Nanobody substitutions against a MarR family regulator

The target is a DNA-binding MarR family transcriptional regulator from Actinomycetes: MISAADLPAPGIVDPGADPATEAWQRIRAIAHNPAAMAAFHRLVHDTGLPLAALRALLVLPVDEAIPMRDLARRLRCDTSYVTSLVDTLEKHGLASRQAHATDRRIKVIVLTPTGRRMARRAQIADNTPPEVFAQLTAREVTALRDLLRKIGAETA

The starting binder is a 123-residue nanobody: QWQLVESGGGLVQAGGSLRLSCTASGFTVSGHFMGWYRQTAGNEREWVAFILKSGSPVYADSVKGRFTISRDNAKNTVYLQMNSLKPEDTAVYYCAADDDGSVDFDGYIKTYWGQGTPVTVSS

Co-folded model of the target and the binder:
Amino acid sequence: MISAADLPAPGIVDPGADPATEAWQRIRAIAHNPAAMAAFHRLVHDTGLPLAALRALLVLPVDEAIPMRDLARRLRCDTSYVTSLVDTLEKHGLASRQAHATDRRIKVIVLTPTGRRMARRAQIADNTPPEVFAQLTAREVTALRDLLRKIGAETA
Amino acid sequence: QWQLVESGGGLVQAGGSLRLSCTASGFTVSGHFMGWYRQTAGNEREWVAFILKSGSPVYADSVKGRFTISRDNAKNTVYLQMNSLKPEDTAVYYCAADDDGSVDFDGYIKTYWGQGTPVTVSS
């Protein structure tokens, strides 16, 4: 009798699966591994900023003001979450609420100079590949990129 | 190459006004992130006001409603009109511009600074 302990745990790679299934399982395992966020977590530790604040900096425009409603739409979240996030950014000196330049009834969010610099650091951290990529040669990295381009063209 | 020259600082009584000017050479003010900062002894420079590429002004909470930043593209100059001055506004005021086209290897933006113009607000 096969017990529940003999079954693969959810999200585990099954080397006996067909190649497409195994490839999907391995992509998912890499993306869900905490190591995929290592550079971002180091930035959280070094700055003391909440992870949510650093992630919000990735979606805020660096040189433009954005209305509160447009930020909610961009993040696909409700306005109460956006308000809490912006409060956190202001508390840490990263953003400031301002009146819209041509319609003072509209509130906009703008990055402060400190917020602009932190957004650049967050972008660098977000774009740092996990250490497991170091197991590949330069040729293998290029081949992987080209394969992912082939299946993910509509995301570019 | 890039130079920023501030002027207009001085001594003024509380409640008074000053207008600071920052004239740029080597680049156009309309194409860059520019702003005013101030520094008191023993502290880091803090931003006071800046102007987005769109021309929209942004102010620190401590100066909202009293200070106005503006840009004159024909004179290649950025201004800071300071009204209702308080002793707490006493500082050296700096103009700064970011050169977003010269981001270094670590992602840092090169910032160019003027030499500063002192402002003293007496009670």
């Amino acid at each position: 009798m096969i017990s529940a302990a003999d079954l693969p745990a959810p999200g585990i790679v099954d080397p006996g699966a067909d190649p497409a299934t195994e490839a999907w399982q391995r992509i998912r395992a890499i993306a869900h591994n905490p190591a995929a966020m290592a550079a971002f977590h180091r930035l959280v530790h070094d700055t003391g900023l909440p992870l949510a604040a650093l992630r919000a900096l990735l979606v805020l425009p660096v040189d433009e003001a954005i209305p509160m409603r447009d930020l909610a739409r961009r993040l696909r979240c409700d306005t109460s979450y956006v308000t809490s996030l912006v409060d956190t950014l202001e508390k840490h000196g990263l953003a400031s609420r301002q009146a819209h330049a041509t319609d003072r009834r509209i509130k906009v969010i703008v990055l402060t100079p400190t917020g602009r610099r932190m957004a650049r650091r967050a972008q660098i951290a977000d774009n740092t590949p996990p250490e497991v990529f170091a197991q590949l040669t330069a040729r293998e990295v290029t081949a992987l990129r080209d394969l992912l381009r082939k299946i993910g063209a509509e995301t570019a | 190459q890039w130079q920023l020259v501030e002027s207009g600082g001085g001594l003024v009584q509380a409640g008074g006004s000053l207008r600071l000017s920052c004239t740029a050479s080597g680049f156009t003010v309309s194409g860059h992130f520019m702003g005013w900062y101030r520094q008191t002894a023993g502290n880091e420079r803090e931003w006071v006001a800046f102007i987005l590429k769109s021309g929209s002004p942004v102010y620190a909470d401590s100066v909202k409603g009293r200070f106005t930043i503006s840009r004159d593209n024909a004179k290649n100059t950025v201004y800071l009109q300071m009204n209702s001055l308080k002793p707490e506004d006493t500082a050296v005021y700096y103009c700064a511009a970011d050169d977003d086209g010269s981001v270094d290897f670590d992602g840092y933006i090169k910032t160019y600074w003027g030499q500063g113009t002192p402002v003293t607000v007496s009670s």

The site on the target combines a loop carrying the acidic D63 and E64, strands bearing Q98 and V110, and an arginine-rich helical stretch from P113 to N127. Numbering is sequential along each chain and follows no antibody scheme.

All structures and binding changes here are computed, and none is measured in the lab. Each mutant is made from, and compared with, the baseline, meaning the best design so far.

Does F33N with L52N sacrifice binding strength?

Prediction: Yes, a great deal of it. In the baseline, binder F33 in CDR1 rests against target P113 and R116, and binder L52 in CDR2 against target E64 and V110. The mutant has no reliable pose. Asparagine may cover the nonpolar target V110 poorly, but the effects of the substitutions cannot be separated.

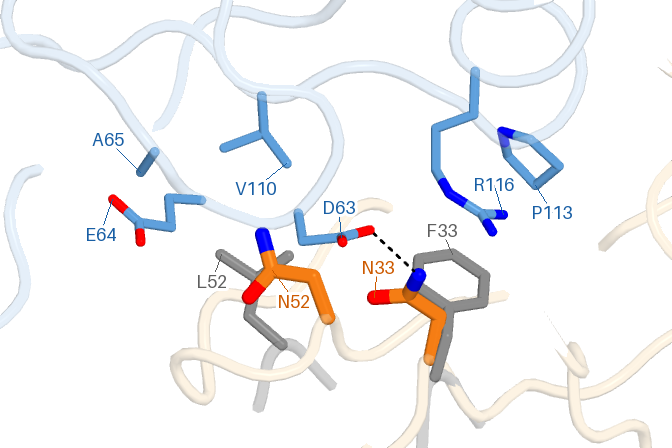
L52N and F33N near target E64, V110, P113 and R116, with old side chains gray, new ones orange and target residues blue. Each close-up shows one of several predicted models, with close polar atoms joined by dashes; the description keeps to bonds found in a majority of the models.

Is L52P with D106S something I'd regret ordering?

Prediction: Probably; modelled binding gets far worse. Binder D106 in CDR3 has no consistent partner, so suspicion falls on the loss of L52. Proline shortens the reach toward target V110 and constrains the CDR2 backbone, although the complex is too uncertain to confirm either as the cause.

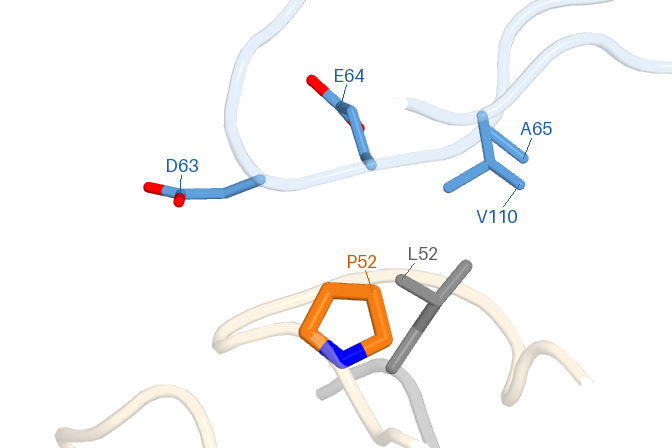
L52P beside target D63, E64, A65 and V110.

Would the D100Y and G107F mutant outcompete the baseline for the target?

Prediction: No, plausibly it would lose by a wide margin. Binder D100 in CDR3 forms a salt bridge with target R116, despite lying near the like-charged target D63, while binder G107 grazes target R120 and I124. No dependable pose emerges, but losing the charge or accommodating the new rings could be costly.

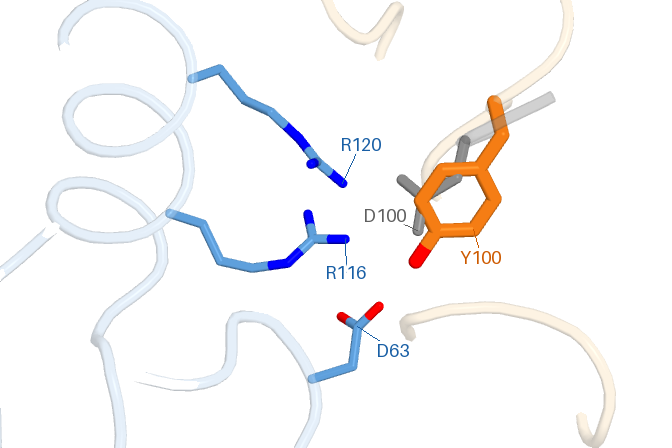
D100Y, with the mutant laid onto the earlier design's pose, near target D63, R116 and R120.

For binding, is L52A with D100N an upgrade or a downgrade?

Prediction: A downgrade. Alanine trims the binder side chain that covers target V110, and asparagine keeps the shape of binder D100 without the charge that attracts target R116. Either loss could matter, and the mutant's own contacts remain unresolved.

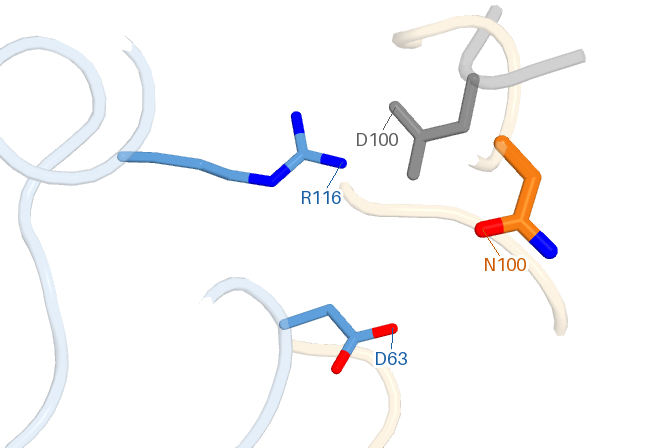
D100N near target D63 and R116.

In terms of binding, is F33T with S56I an improvement or a regression?

Prediction: A regression. Threonine replaces the binder ring lying against target P113 and R116, while isoleucine adds nonpolar bulk at a CDR2 position with no lasting contact. Without a trustworthy pose, the contacts cannot say which is responsible.

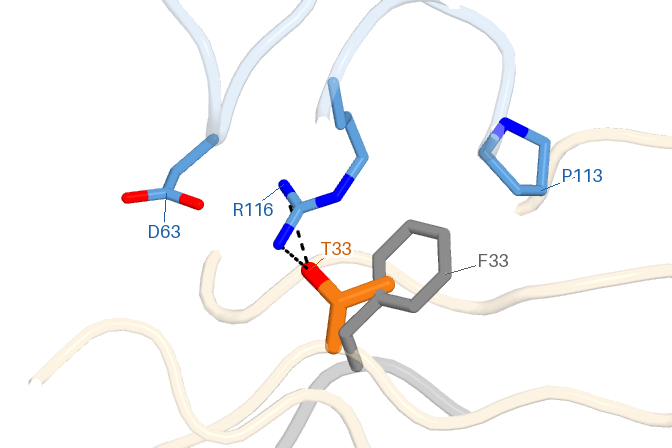
F33T near target D63, P113 and R116.

Does D98S with D100N sacrifice binding strength?

Prediction: Yes, expected strength falls sharply. Binder D98 and D100 each form a salt bridge with target R116, and both CDR3 charges disappear here. The mutant cannot be placed with confidence, but the result suggests that this arginine needs an acidic partner.

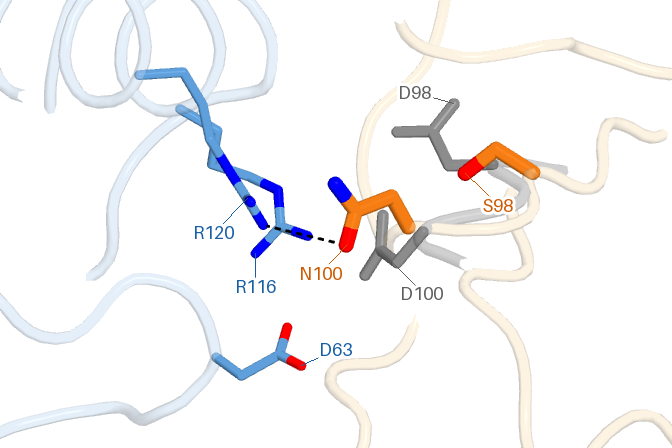
D100N and D98S near target D63, R116 and R120.

Would I regret ordering F33T with K53P, binding-wise?

Prediction: Probably; computed binding gets worse. Binder K53 only brushes target D63, but proline removes a positive charge near that acid and may distort CDR2. Threonine at binder position 33 again accompanies a loss, though never on its own, and the pose is unsettled.

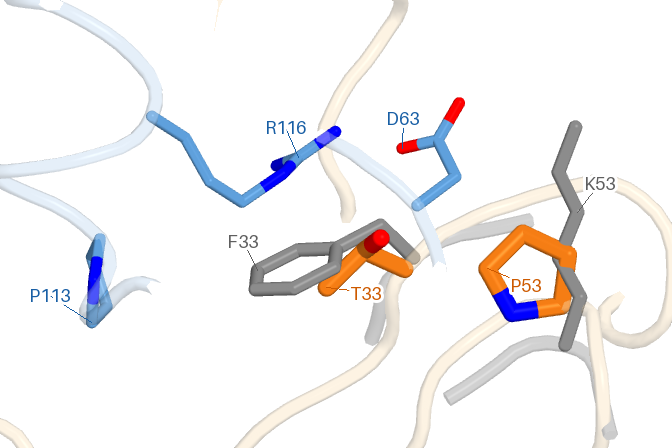
F33T and K53P near target D63, P113 and R116.

Would the F33S and Y108E mutant outcompete the baseline?

Prediction: Yes, plausibly it would, and it becomes the new baseline. Binder S33 only skims target R116. In CDR3, where Y108 has no steady partner, E108 brings a complementary charge to the edge of target R117 and R121.

Elsewhere, binder K53 gains a salt bridge to target D63, and binder S54 hydrogen-bonds to that residue's backbone. Binder Y37 loses its packing against target P113, as does binder F50 against target V110 and T112. A smaller residue 33 may let CDR2 settle against the acidic loop, but the threonine mutants suggest that shrinking it is not sufficient.

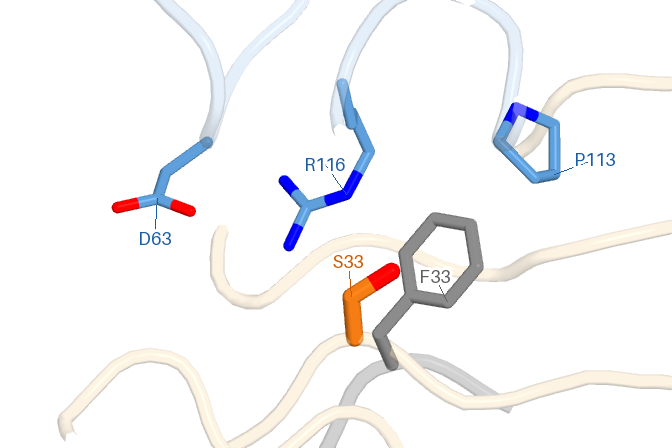
F33S near target D63, P113 and R116.

Is V58H with E108D a binding upgrade or a downgrade?

Prediction: A large downgrade. Binder V58 in CDR2 sits against target Q98 and V110, where a polar histidine ring may fit badly. Aspartate keeps the charge at binder position 108 but has less reach toward the target arginines. Both explanations are tentative, since the model finds no convincing arrangement.

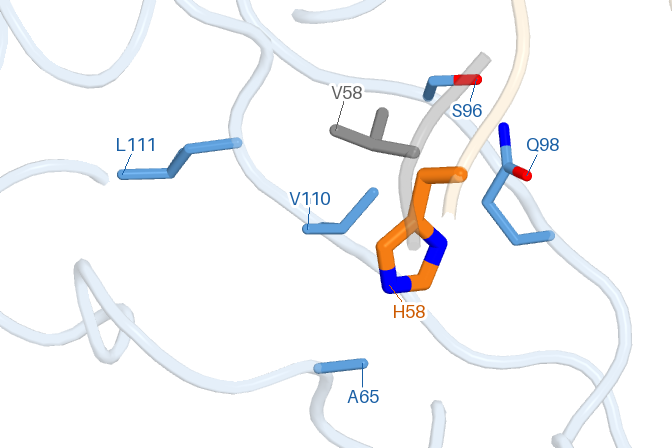
V58H beside target S96, Q98 and V110.

Is Y59F with G107M an improvement or a regression in binding?

Prediction: An improvement, and both substitutions carry forward. Where binder G107 lightly touches the target helix, M107 makes a backbone hydrogen bond to target R120. Binder D100 gains one to the same arginine, and binder F105 packs against target Q123. In CDR2, position 59 gives up its backbone bond to target Q98 in this pose. The gains cluster in CDR3, suggesting that replacing the flexible glycine steadies that loop.

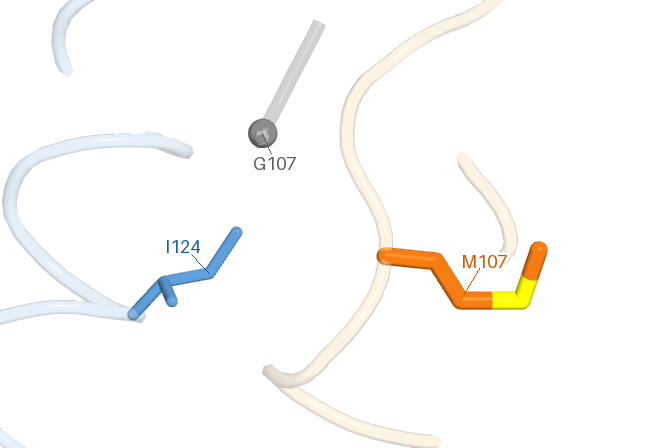
G107M near target I124, with the old binder laid onto the new pose.

Does S54H with F105Y sacrifice binding strength?

Prediction: No, modelled strength is preserved, and the baseline stays. Binder H54 keeps the backbone-to-backbone bond with target D63, trading serine's additional hydrogen bond for packing. Binder Y105 meets target Q123 as phenylalanine does, and binder S33 gains a hydrogen bond to target R116. These exchanges appear to balance.

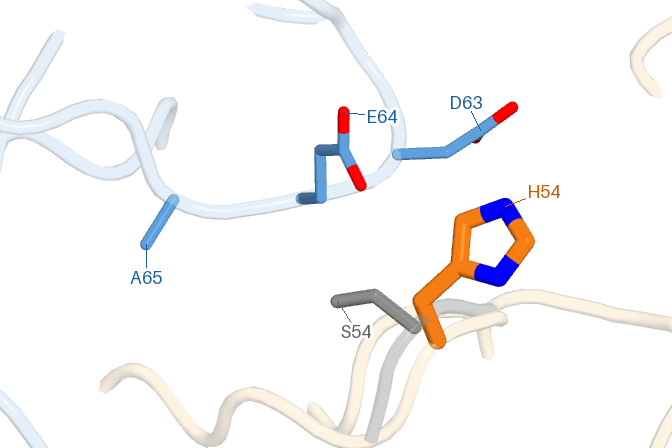
S54H beside target D63, E64 and A65.

Is F59N with T111W an order I'd regret?

Prediction: Probably; expected binding is much worse. Binder F59 makes only glancing contact with target S96 and Q98, as does binder T111 in CDR3 with target R117. Such light contacts do not explain the drop, and the mutant offers no reliable pose to inspect.

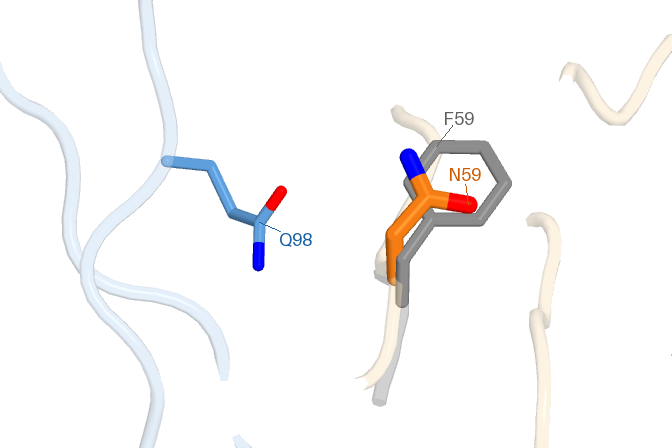
F59N near target Q98.

Would the S56D and S102G mutant outcompete the baseline?

Prediction: Yes, plausibly, so it takes over as the baseline. Binder S56 hardly reaches target A65, whereas D56 packs against it and hydrogen-bonds to its backbone. Binder position 102 in CDR3 stays at the fringe of target R120, and binder S33 gains a hydrogen bond to target R116. Aspartate is a good acceptor for a backbone NH, which may explain the gain, though glycine's flexibility could contribute.

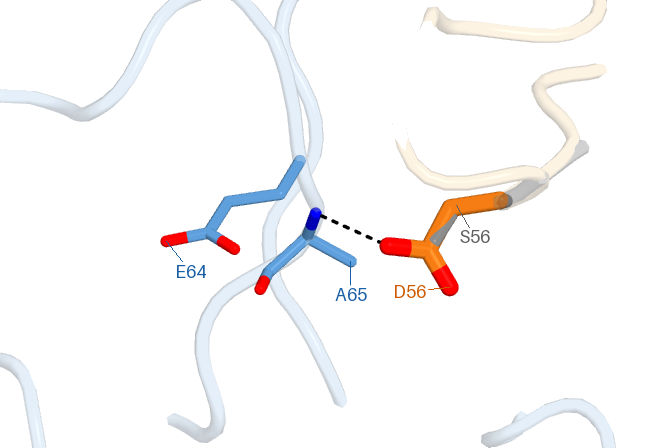
S56D beside target E64 and A65.

For binding, is M107G with E108Y an upgrade or a downgrade?

Prediction: A downgrade. Restoring these starting residues removes the backbone bond from binder position 107 to target R120. Binder Y108 still lies against target R121, but without a complementary charge. Binder S33 also loses its bond to target R116, and a regained salt bridge from binder D100 to that arginine apparently cannot compensate.

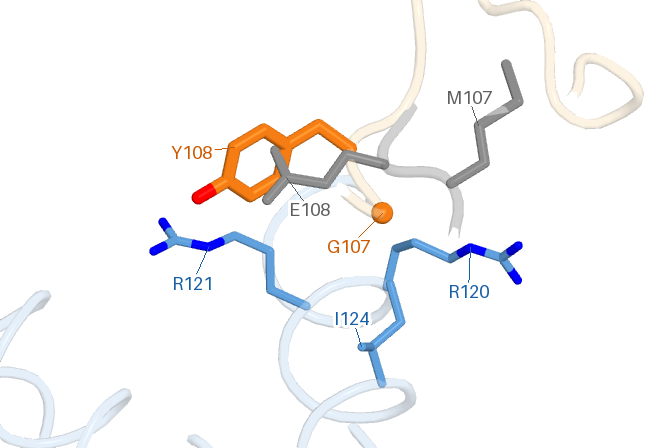
E108Y and M107G near target R120, R121 and I124.

Is L52E with D56V a binding improvement or a regression?

Prediction: A severe regression. Binder E52 still contacts target V110 and adds a salt bridge to target R116, while binder T111 gains a hydrogen bond to target R117. However, binder V56 packs on target A65 and Q98 without aspartate's hydrogen bond, and binder S54 and S33 lose their bonds to target D63 and R116, respectively. The hold on the target loop seems to matter more than the added arginine contacts.

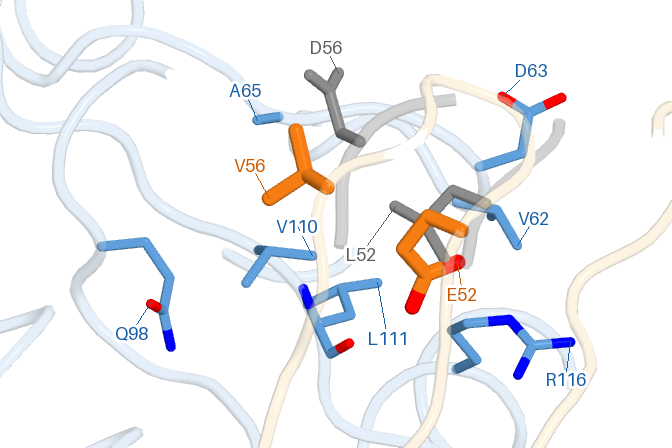
L52E and D56V near target D63, A65, Q98, V110 and R116.

Does F59S with I109Y sacrifice binding strength?

Prediction: Yes, computed strength drops. In the current baseline, binder F59 makes a backbone hydrogen bond to target Q98, which S59 loses. In CDR3, Y109 lies against target R116, R117 and R120 just as isoleucine does, and binder D104 gains a backbone bond to target R120. An aromatic residue 59 may help position the binder backbone, which would also fit the F59N result.

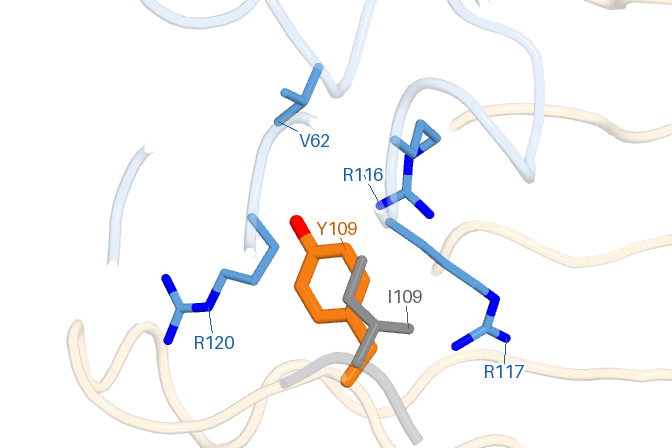
I109Y near target R116, R117 and R120.

Binding-wise, would I regret ordering S33N with V58I?

Prediction: Not really; modelled binding is about the same, and neither substitution is kept. Binder N33 hydrogen-bonds to target D63 and packs against target R116, serine's former bonding partner. Binder I58 spreads from target V110 onto S96, Q98 and T112, and binder L52 reaches target R116. The broader contact brings no evident benefit.

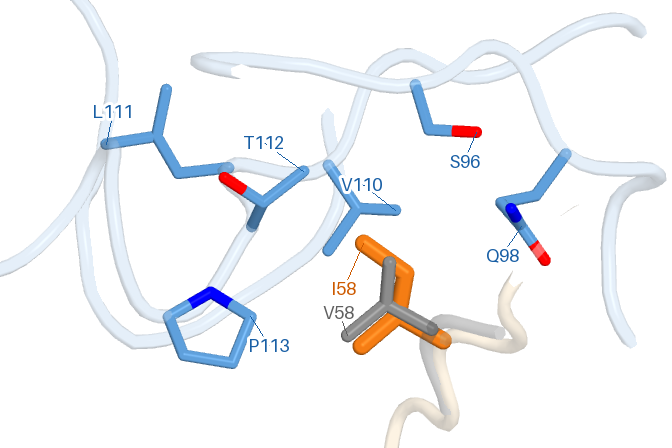
V58I beside target S96, Q98, V110 and T112.

Would the M107E and T111Q mutant outcompete the baseline?

Prediction: Plausibly not; they look evenly matched, and the baseline stands. Binder E107 retains the backbone bond to target R120, binder Q111 remains marginal to target R117, and binder S33 adds packing against target R116. A contact made through the backbone may explain why such different side chains serve at position 107.

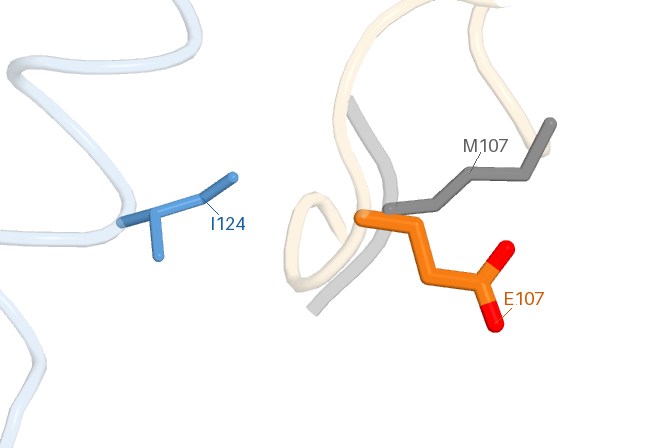
M107E near target I124.

The best design overall carries F33S, S56D, Y59F, S102G, G107M and Y108E, and is predicted to bind far better than the start, with a confidently modelled interface.

Its sequence is: QWQLVESGGGLVQAGGSLRLSCTASGFTVSGHSMGWYRQTAGNEREWVAFILKSGDPVFADSVKGRFTISRDNAKNTVYLQMNSLKPEDTAVYYCAADDDGGVDFDMEIKTYWGQGTPVTVSS

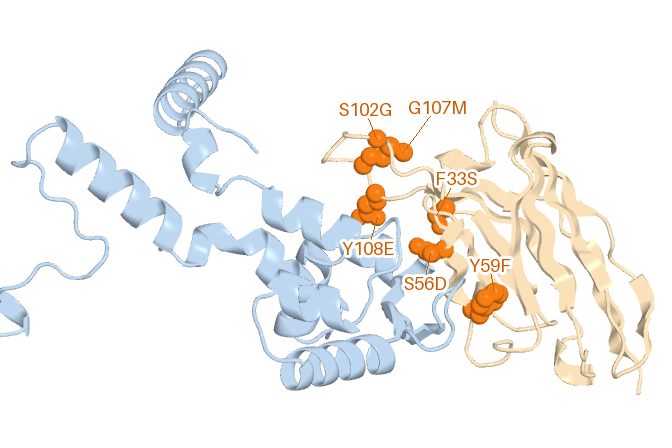
The whole final complex, with the target pale blue, the binder pale orange and side chains that differ from the start as orange spheres.

What does this target want from a binder?

Because the substitutions come in pairs, each positional preference is an inference. At the target's acidic loop, the predictions favor a CDR2 with K53 opposite target D63, serine or histidine at 54 bonding to that residue's backbone, and D56 bonding to the backbone of target A65. Toward the strands, they favor leucine at binder position 52 and valine or isoleucine at 58 over target V110, plus an aromatic residue 59 near target Q98. Binder W47 and F50 cover target P113, though neither is varied.

Along the helix, the predictions favor an acidic CDR3, with D98 paired to target R116, D100 retained and E108 beside target R121. Binder I109 lies against the arginines, and methionine or glutamate at 107 supports a backbone bond to target R120. In this setting, a small polar serine or asparagine suits binder position 33.

The predictions argue against replacing binder L52, neutralizing D98 or D100, putting proline in CDR2, removing the ring at 59, or gaining a salt bridge at the expense of hydrogen bonds to the target loop's backbone.